Target, the RNA polymerase sigma factor 70 region 4 type 2 domain-containing protein from Peribacillus butanolivorans (possibly just one domain of it): MVDWVESQACRQVVEENGIDIWTLKEDVSNLLCQLTQKQREILLLKVNGGLKEREIASILEINQATVKVNLFRARKQLKYALQMQAVA

Starting minibinder, 92 residues: SMTADELLAQAEKNANQILEIMKNPTLSKGEQKKIARLIIANMRLFKQLTKLIGKGKVSDDEFDKLIKSMMYLKDITEAFKAKLKAQEAAAQ

Co-folded model of the target and the binder:
Amino acid sequence: MVDWVESQACRQVVEENGIDIWTLKEDVSNLLCQLTQKQREILLLKVNGGLKEREIASILEINQATVKVNLFRARKQLKYALQMQAVA
Amino acid sequence: SMTADELLAQAEKNANQILEIMKNPTLSKGEQKKIARLIIANMRLFKQLTKLIGKGKVSDDEFDKLIKSMMYLKDITEAFKAKLKAQEAAAQ
């Protein structure tokens, strides 16, 4: 559901461009919810914080190998979830 | 055909254009339409990037940037919605 289309001007643009694909398939919040809490925490520090893996490990007081594994698994899950939405 | 880097750069440019327009205290109908078109353009860019992921043409760094760009667009659309609601309330 795309709440920004409540204005008449926005509805006109949506009608001119077809269905709003974002609300149907690519809501990033739904994608992030598919991660474990640890995977999501580590991914967000990487993505939003711009932190290197070593810095994430220091902040969370875990070893760097654990950070690497969690990032790998988070990306793998998100890539899969995005691909499933694209097929539908 | 555009590379992942080029698609990500265009998405950032579109997001920045939306933010610039939203500096105006009130948004005209023309400005609202321009913002809506930029949001849709970014959704299409994200769909193209998703296809490149399936072809193995997106690095881990580019994927992280895609996730950041998607989160940024979500924040921008929520701010746009809030601005329109505030604008409508002030007009009463």

The site had two ends. Near the target's N-terminus, W4, A9, C10 and V13 met the early part of binder helix 2 and the late part of helix 3. At the other end, target V47, L78 and L82 formed a hydrophobic patch edged by the basic K46, R75 and K79. Every structure and every effect on binding described here was predicted by computation, not measured.

The first mutant, D60K/F80I, ranked lower than the starting design, which remained the incumbent. Binder D60 had formed salt bridges with target R75 and K79, whereas lysine put a like charge beside R75. Binder F80 had touched target W4 and C10, and the smaller isoleucine reached only W4. Charge repulsion was a plausible cause, but the two swaps were not tested separately.

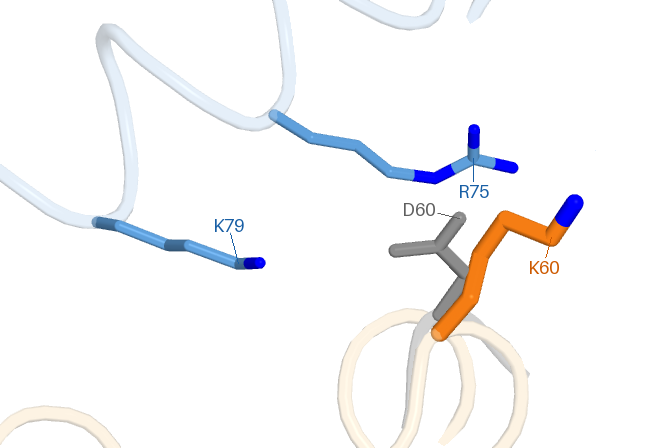
D60K is shown with the old side chain in gray, the new one in orange, and target R75 and K79 in blue. In every panel, a dashed line is a polar contact in that particular model; the text counts only contacts that most of the models share.

I40M was computed to be unfavorable. In binder helix 2, the isoleucine had rested against target W4, V14 and N17, while methionine reached I19 and L24 instead. Binder Q32 also lost its hydrogen bond to target S7, and binder K29 and K33 came away from target A9. The longer, more flexible side chain may have unsettled this end of the helix.

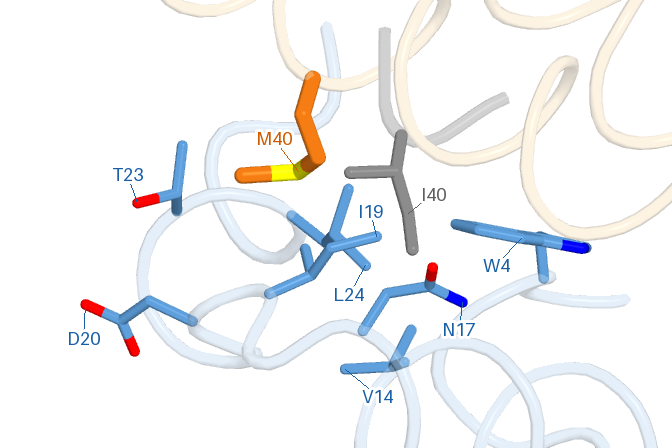
I40M is shown among target W4, V14, N17, I19 and L24.

R37K/K81R ranked level with the incumbent and was not kept. Binder position 37 still leaned on target V13, and position 81 retained both its salt bridge to target D3 and its contact with W4. Each swap preserved a positive charge on a long side chain, which probably explained the tolerance.

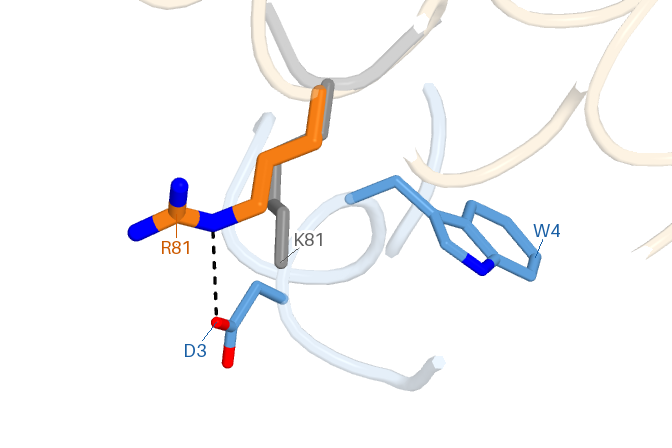
K81R appears beside target D3 and W4.

G54N/D64Q was far inferior by the score. In helix 2, asparagine made a hydrogen bond to target Q83, which glycine had only grazed. In helix 3, however, binder D64 had paired with target K46 and R75 and touched V47, and neutral glutamine merely lay against K46. Losing those salt bridges seemed the likelier problem, though a cost from replacing the glycine could not be excluded.

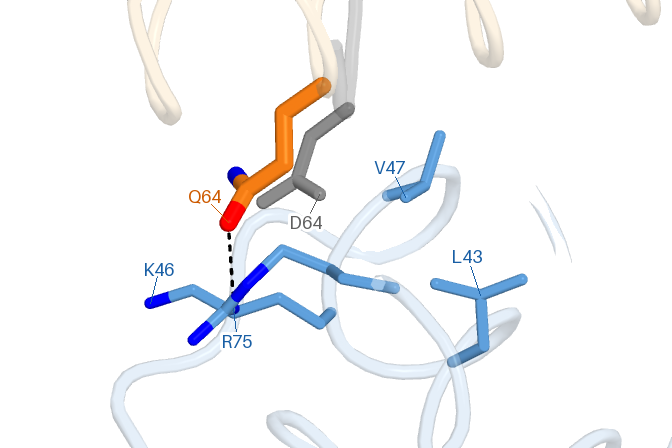
D64Q is drawn with target L43, K46, V47 and R75.

K29D/F46W ranked higher and became the incumbent. Both positions lay in binder helix 2. Residue 29 touched target A9 before and after, and neither aromatic residue at 46 had a persistent target contact. Elsewhere, binder K74 gained a salt bridge to target D27, while binder I40 lost target W4. These contacts did not clearly explain the gain or show which swap mattered, and both were carried forward.

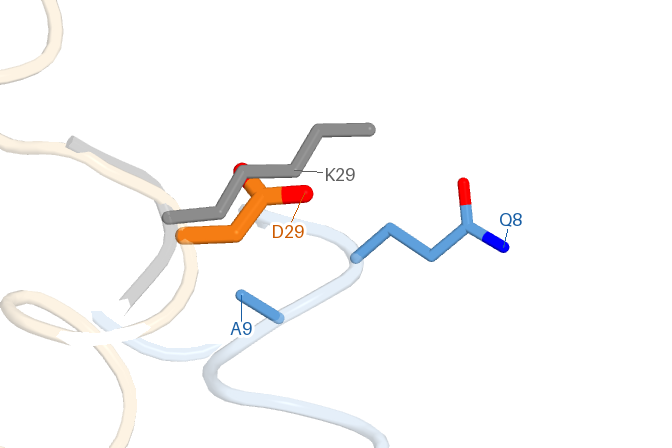
K29D is shown next to target Q8 and A9.

On that background, F63Y/D64L ranked far lower. Binder F63, in helix 3, had nestled among target R75, L78, K79 and L82. Tyrosine added hydrogen bonds to the backbone of L78 and K79 but lost R75. Leucine at binder position 64 gave up the salt bridge to target R75 and the contact with V47, and binder T50 separated from target L82 and Q83. Both mutants lacking D64 had now fared very poorly, which suggested that its charge mattered, although each carried another swap.

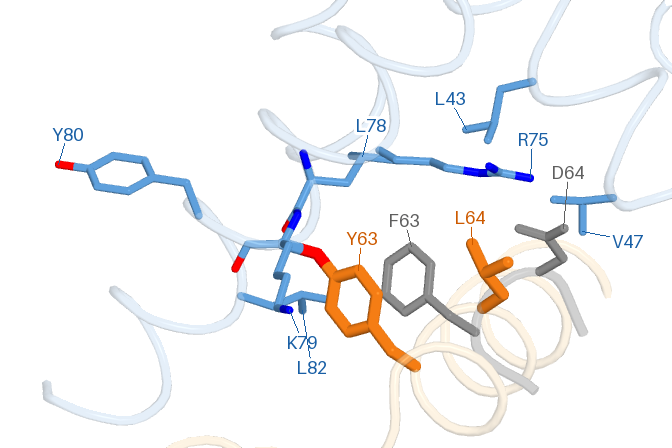
F63Y and D64L are shown facing target V47, R75, L78, K79 and L82.

I39W/M43Y left the ranking essentially unchanged. In helix 2, tryptophan at 39 kept the contact with target W4 and added L24, while tyrosine at 43 kept target T23 and lost L24. One contact may simply have substituted for the other, and the incumbent stayed.

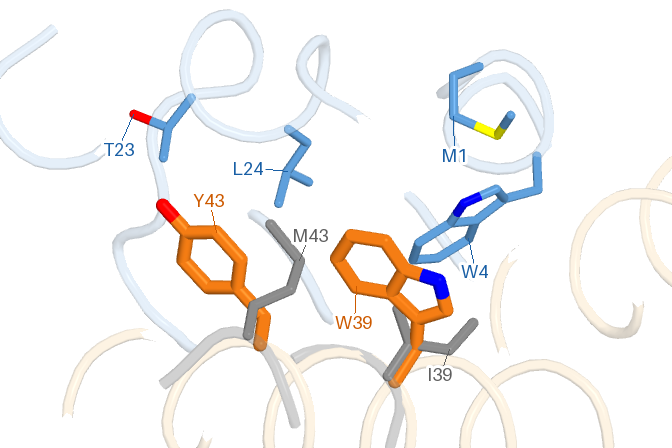
I39W and M43Y appear with target M1, W4, T23 and L24.

T77V was computed to be neutral. Threonine and valine have nearly the same shape, and both lay against target W4 from binder helix 3. Added contacts between binder K74 and target D27, and between binder K81 and target W4, brought no evident benefit. The hydroxyl appeared dispensable, but the swap was not adopted.

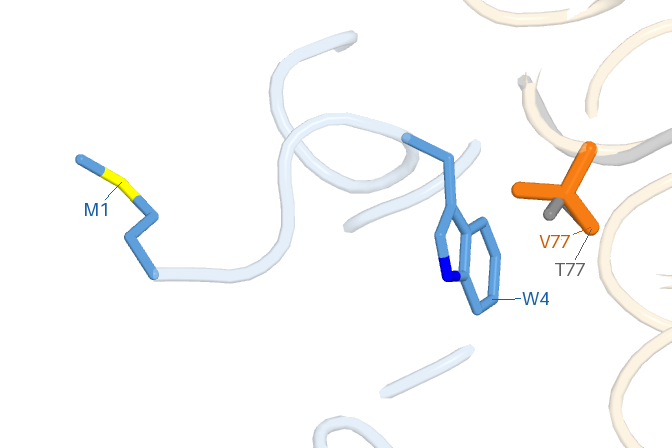
T77V is drawn near target M1 and W4.

K74A was superior by the score and joined K29D/F46W in the incumbent. The lysine, in helix 3, had formed a salt bridge with target D27 and touched V28. Alanine gave up that bridge and fitted against target L24, K25 and V28. Helix 2 changed partners too: binder I39 and I40 gained target I21, and binder M43 gained target I19, while binder A36 lost target W4 and C10 and binder I39 lost W4. As a lone swap, K74A could be credited with the gain. A reasonable inference was that a small, helix-favoring side chain let this largely hydrophobic stretch of the target settle closer, outweighing the lost ion pair.

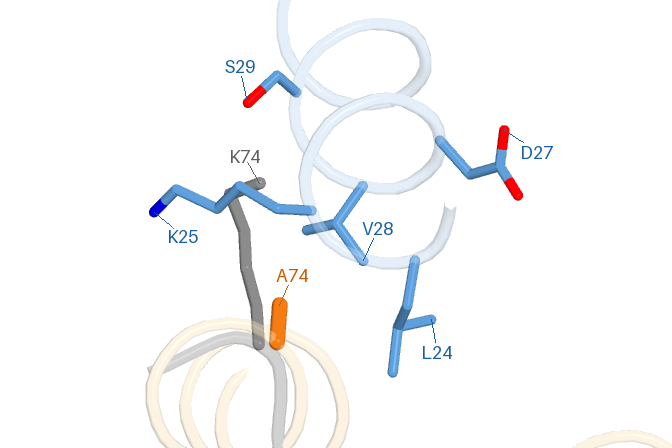
K74A is shown against target L24, K25, D27, V28 and S29.

D75K ranked about the same as the new incumbent and was set aside. The aspartate, in binder helix 3, had paired with target K25, whereas lysine found no lasting partner. This salt bridge apparently contributed little, perhaps because water could readily solvate the separated charges.

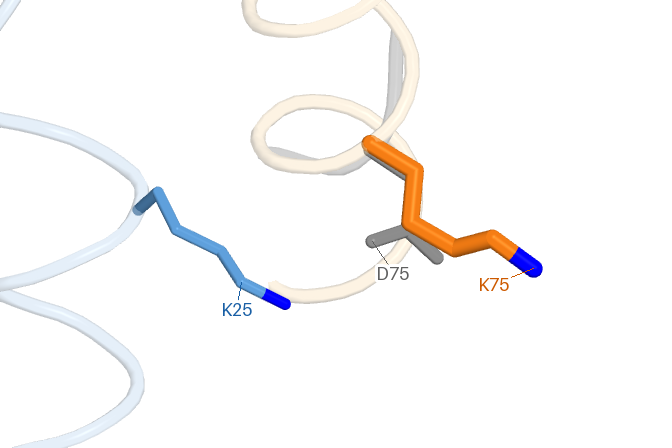
D75K appears with target K25.

By the score, T77I was neither superior nor inferior. Binder T77 now faced target W22, and isoleucine kept that contact while extending to L24. Binder K81 gained a hydrogen bond to the backbone of target W22, but binder M71 lost target L32 and binder A74 lost target V28. The extra bulk seemed to redistribute the packing without improving it.

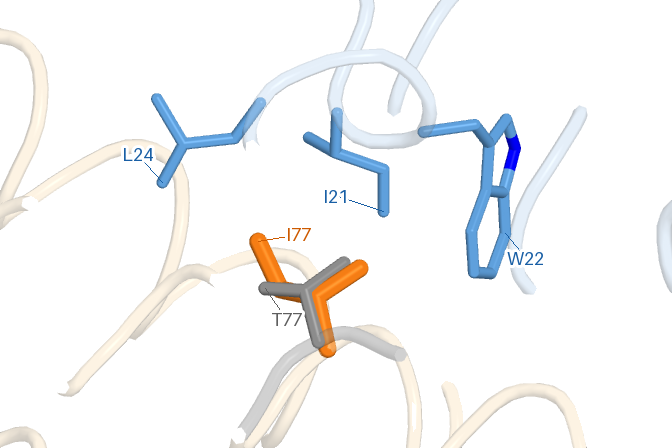
T77I is drawn beside target I21, W22 and L24.

T50I made no appreciable difference to the ranking. Either side chain at this helix 2 position lay against target L82 and Q83, and binder M43 picked up target L24. A beta-branched residue seemed to serve here with or without a hydroxyl, and threonine stayed.

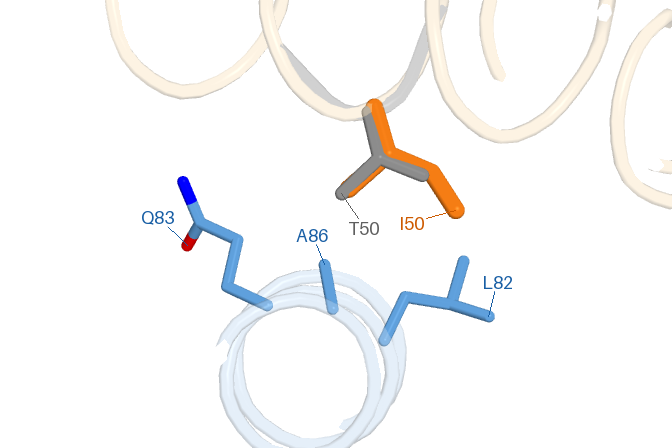
T50I is shown with target L82, Q83 and A86.

E78M also came out even with the incumbent. Methionine rested on target K25 from helix 3 as glutamate had, suggesting that this contact depended more on the side chain's carbon atoms than on its charge. A new salt bridge between binder R37 and target E16 did not lift the mutant ahead.

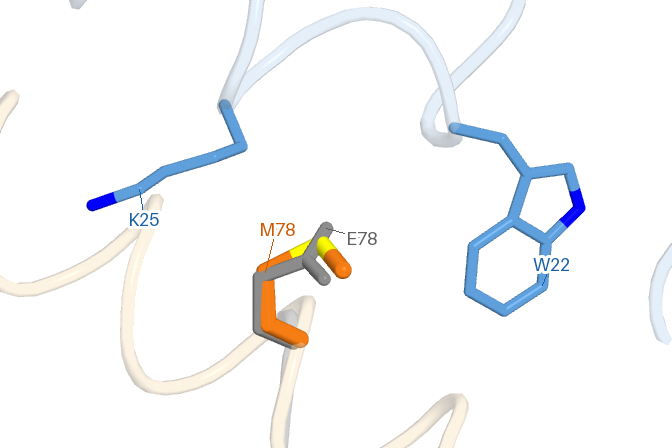
E78M appears next to target W22 and K25.

K47E/E88V was computed to be neither favorable nor unfavorable. Binder position 47, in helix 2, had no stable target partner with either charge. In helix 3, E88 had only brushed target V5, and valine made no lasting contact. Both positions were probably too peripheral to matter much, and neither swap was retained.

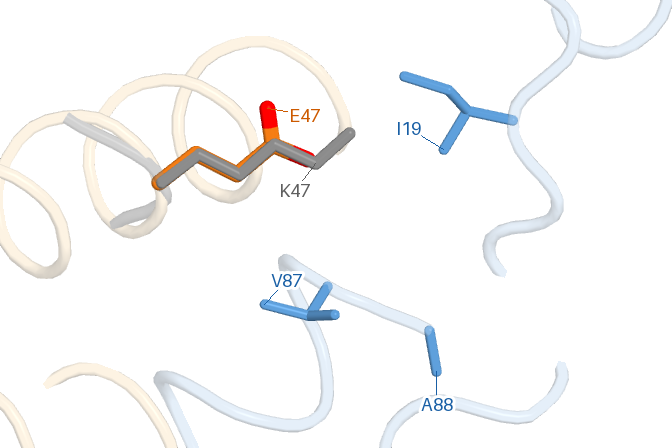
K47E is drawn with target I19, V87 and A88.

R37W ranked alongside the incumbent without replacing it. Arginine had lain across target V13 from binder helix 2, while the bulkier tryptophan scarcely reached it. The hydrogen bond from binder K81 to the backbone of target W22 appeared here too. Together with the earlier lysine swap, this suggested that position 37 was permissive.

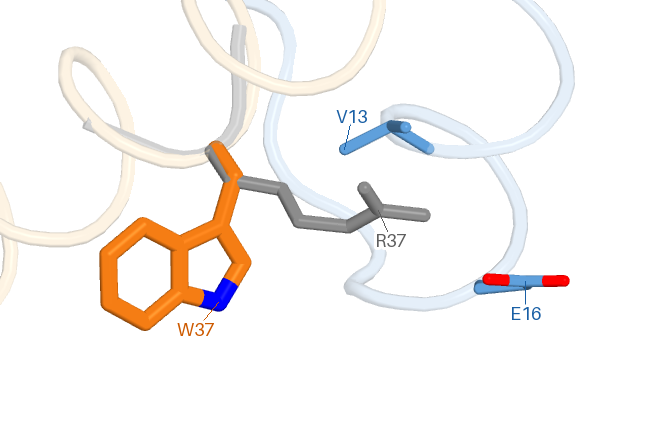
R37W is shown near target V13 and E16.

F63L was roughly equivalent by the score and was not taken up. Leucine in helix 3 kept contact with target R75 and K79 but no longer reached L78 or L82. Binder D60 lost its salt bridge to target K79 and binder I67 lost target V47, while binder I53 gained target Q83. The contacts did not explain why these losses cost so little, but the aromatic ring was evidently not essential in the model.

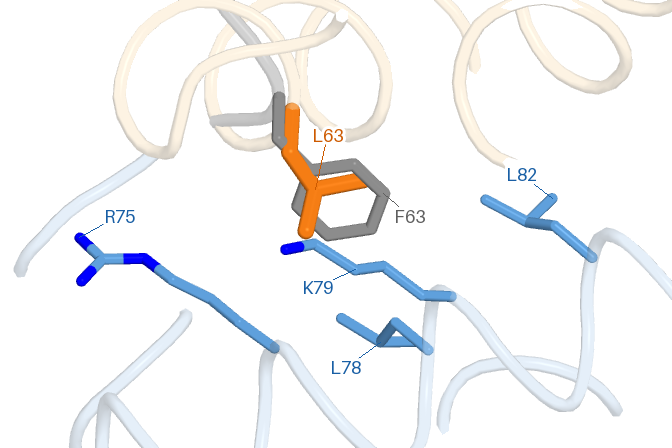
F63L appears among target R75, L78, K79 and L82.

A36V/L73G ranked no higher or lower to any clear degree, so the incumbent stood. In helix 2, valine added target C10 and I21 to alanine's contact with V13. In helix 3, glycine all but lost the contact that leucine had made with target L24. Better packing at one position may have offset the loss at the other, or both swaps may have been neutral.

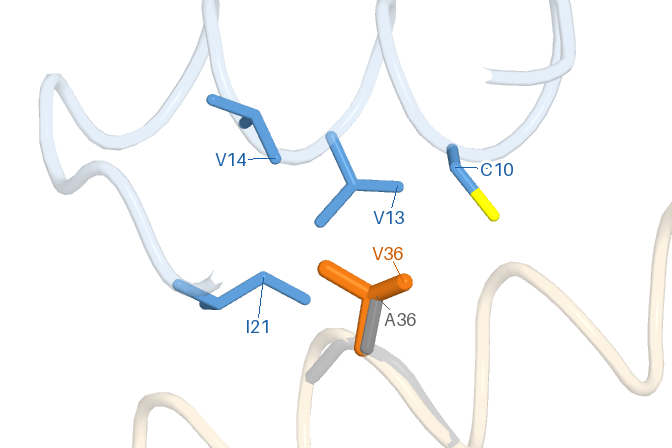
A36V is drawn with target C10, V13, V14 and I21.

The best design overall was K29D/F46W/K74A, which ranked far higher than the start and had a confidently predicted interface. Its sequence was: SMTADELLAQAEKNANQILEIMKNPTLSDGEQKKIARLIIANMRLWKQLTKLIGKGKVSDDEFDKLIKSMMYLADITEAFKAKLKAQEAAAQ

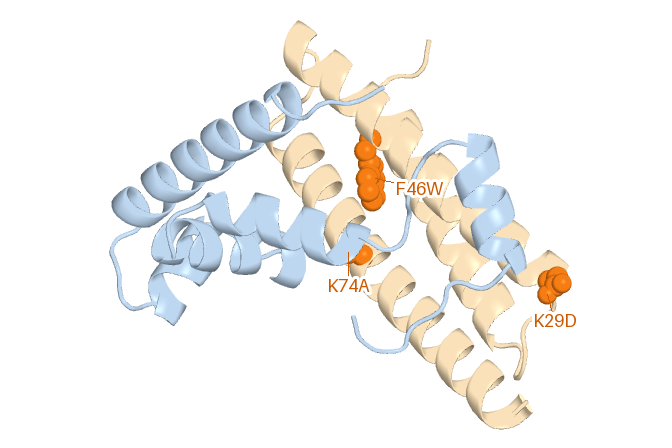
The whole final complex is shown with the target in pale blue, the binder in pale orange, and the side chains that differ from the start as orange spheres.

For this target, the predictions favored acidic residues at binder positions 60 and 64, facing target R75 and K79. Beside them, binder F63, I67, M70 and M71 supplied hydrophobic cover for target V28, L32, L44, V47, L78 and L82, with leucine tolerated at 63. The clearest single preference was for alanine over lysine at binder position 74, against target L24, K25 and V28.

In the final model, binder I39, I40 and M43 provided nonpolar packing around target I19 and I21, and binder T77, F80, K81 and L84 met the target tryptophans W4 and W22. Binder Q32, K33 and R44 added hydrogen bonds to target S7, Q12 and N17. Binder D29 and W46 were favored as a pair, with W46 ultimately touching target L24.

The predictions argued against methionine at binder position 40 and against removing either acid at 60 or 64, although the evidence on the acids came entirely from double mutants. Binder positions 37, 50, 75, 77 and 78 accepted the swaps tried without improving, so an extra contact alone was a poor guide to stronger predicted binding.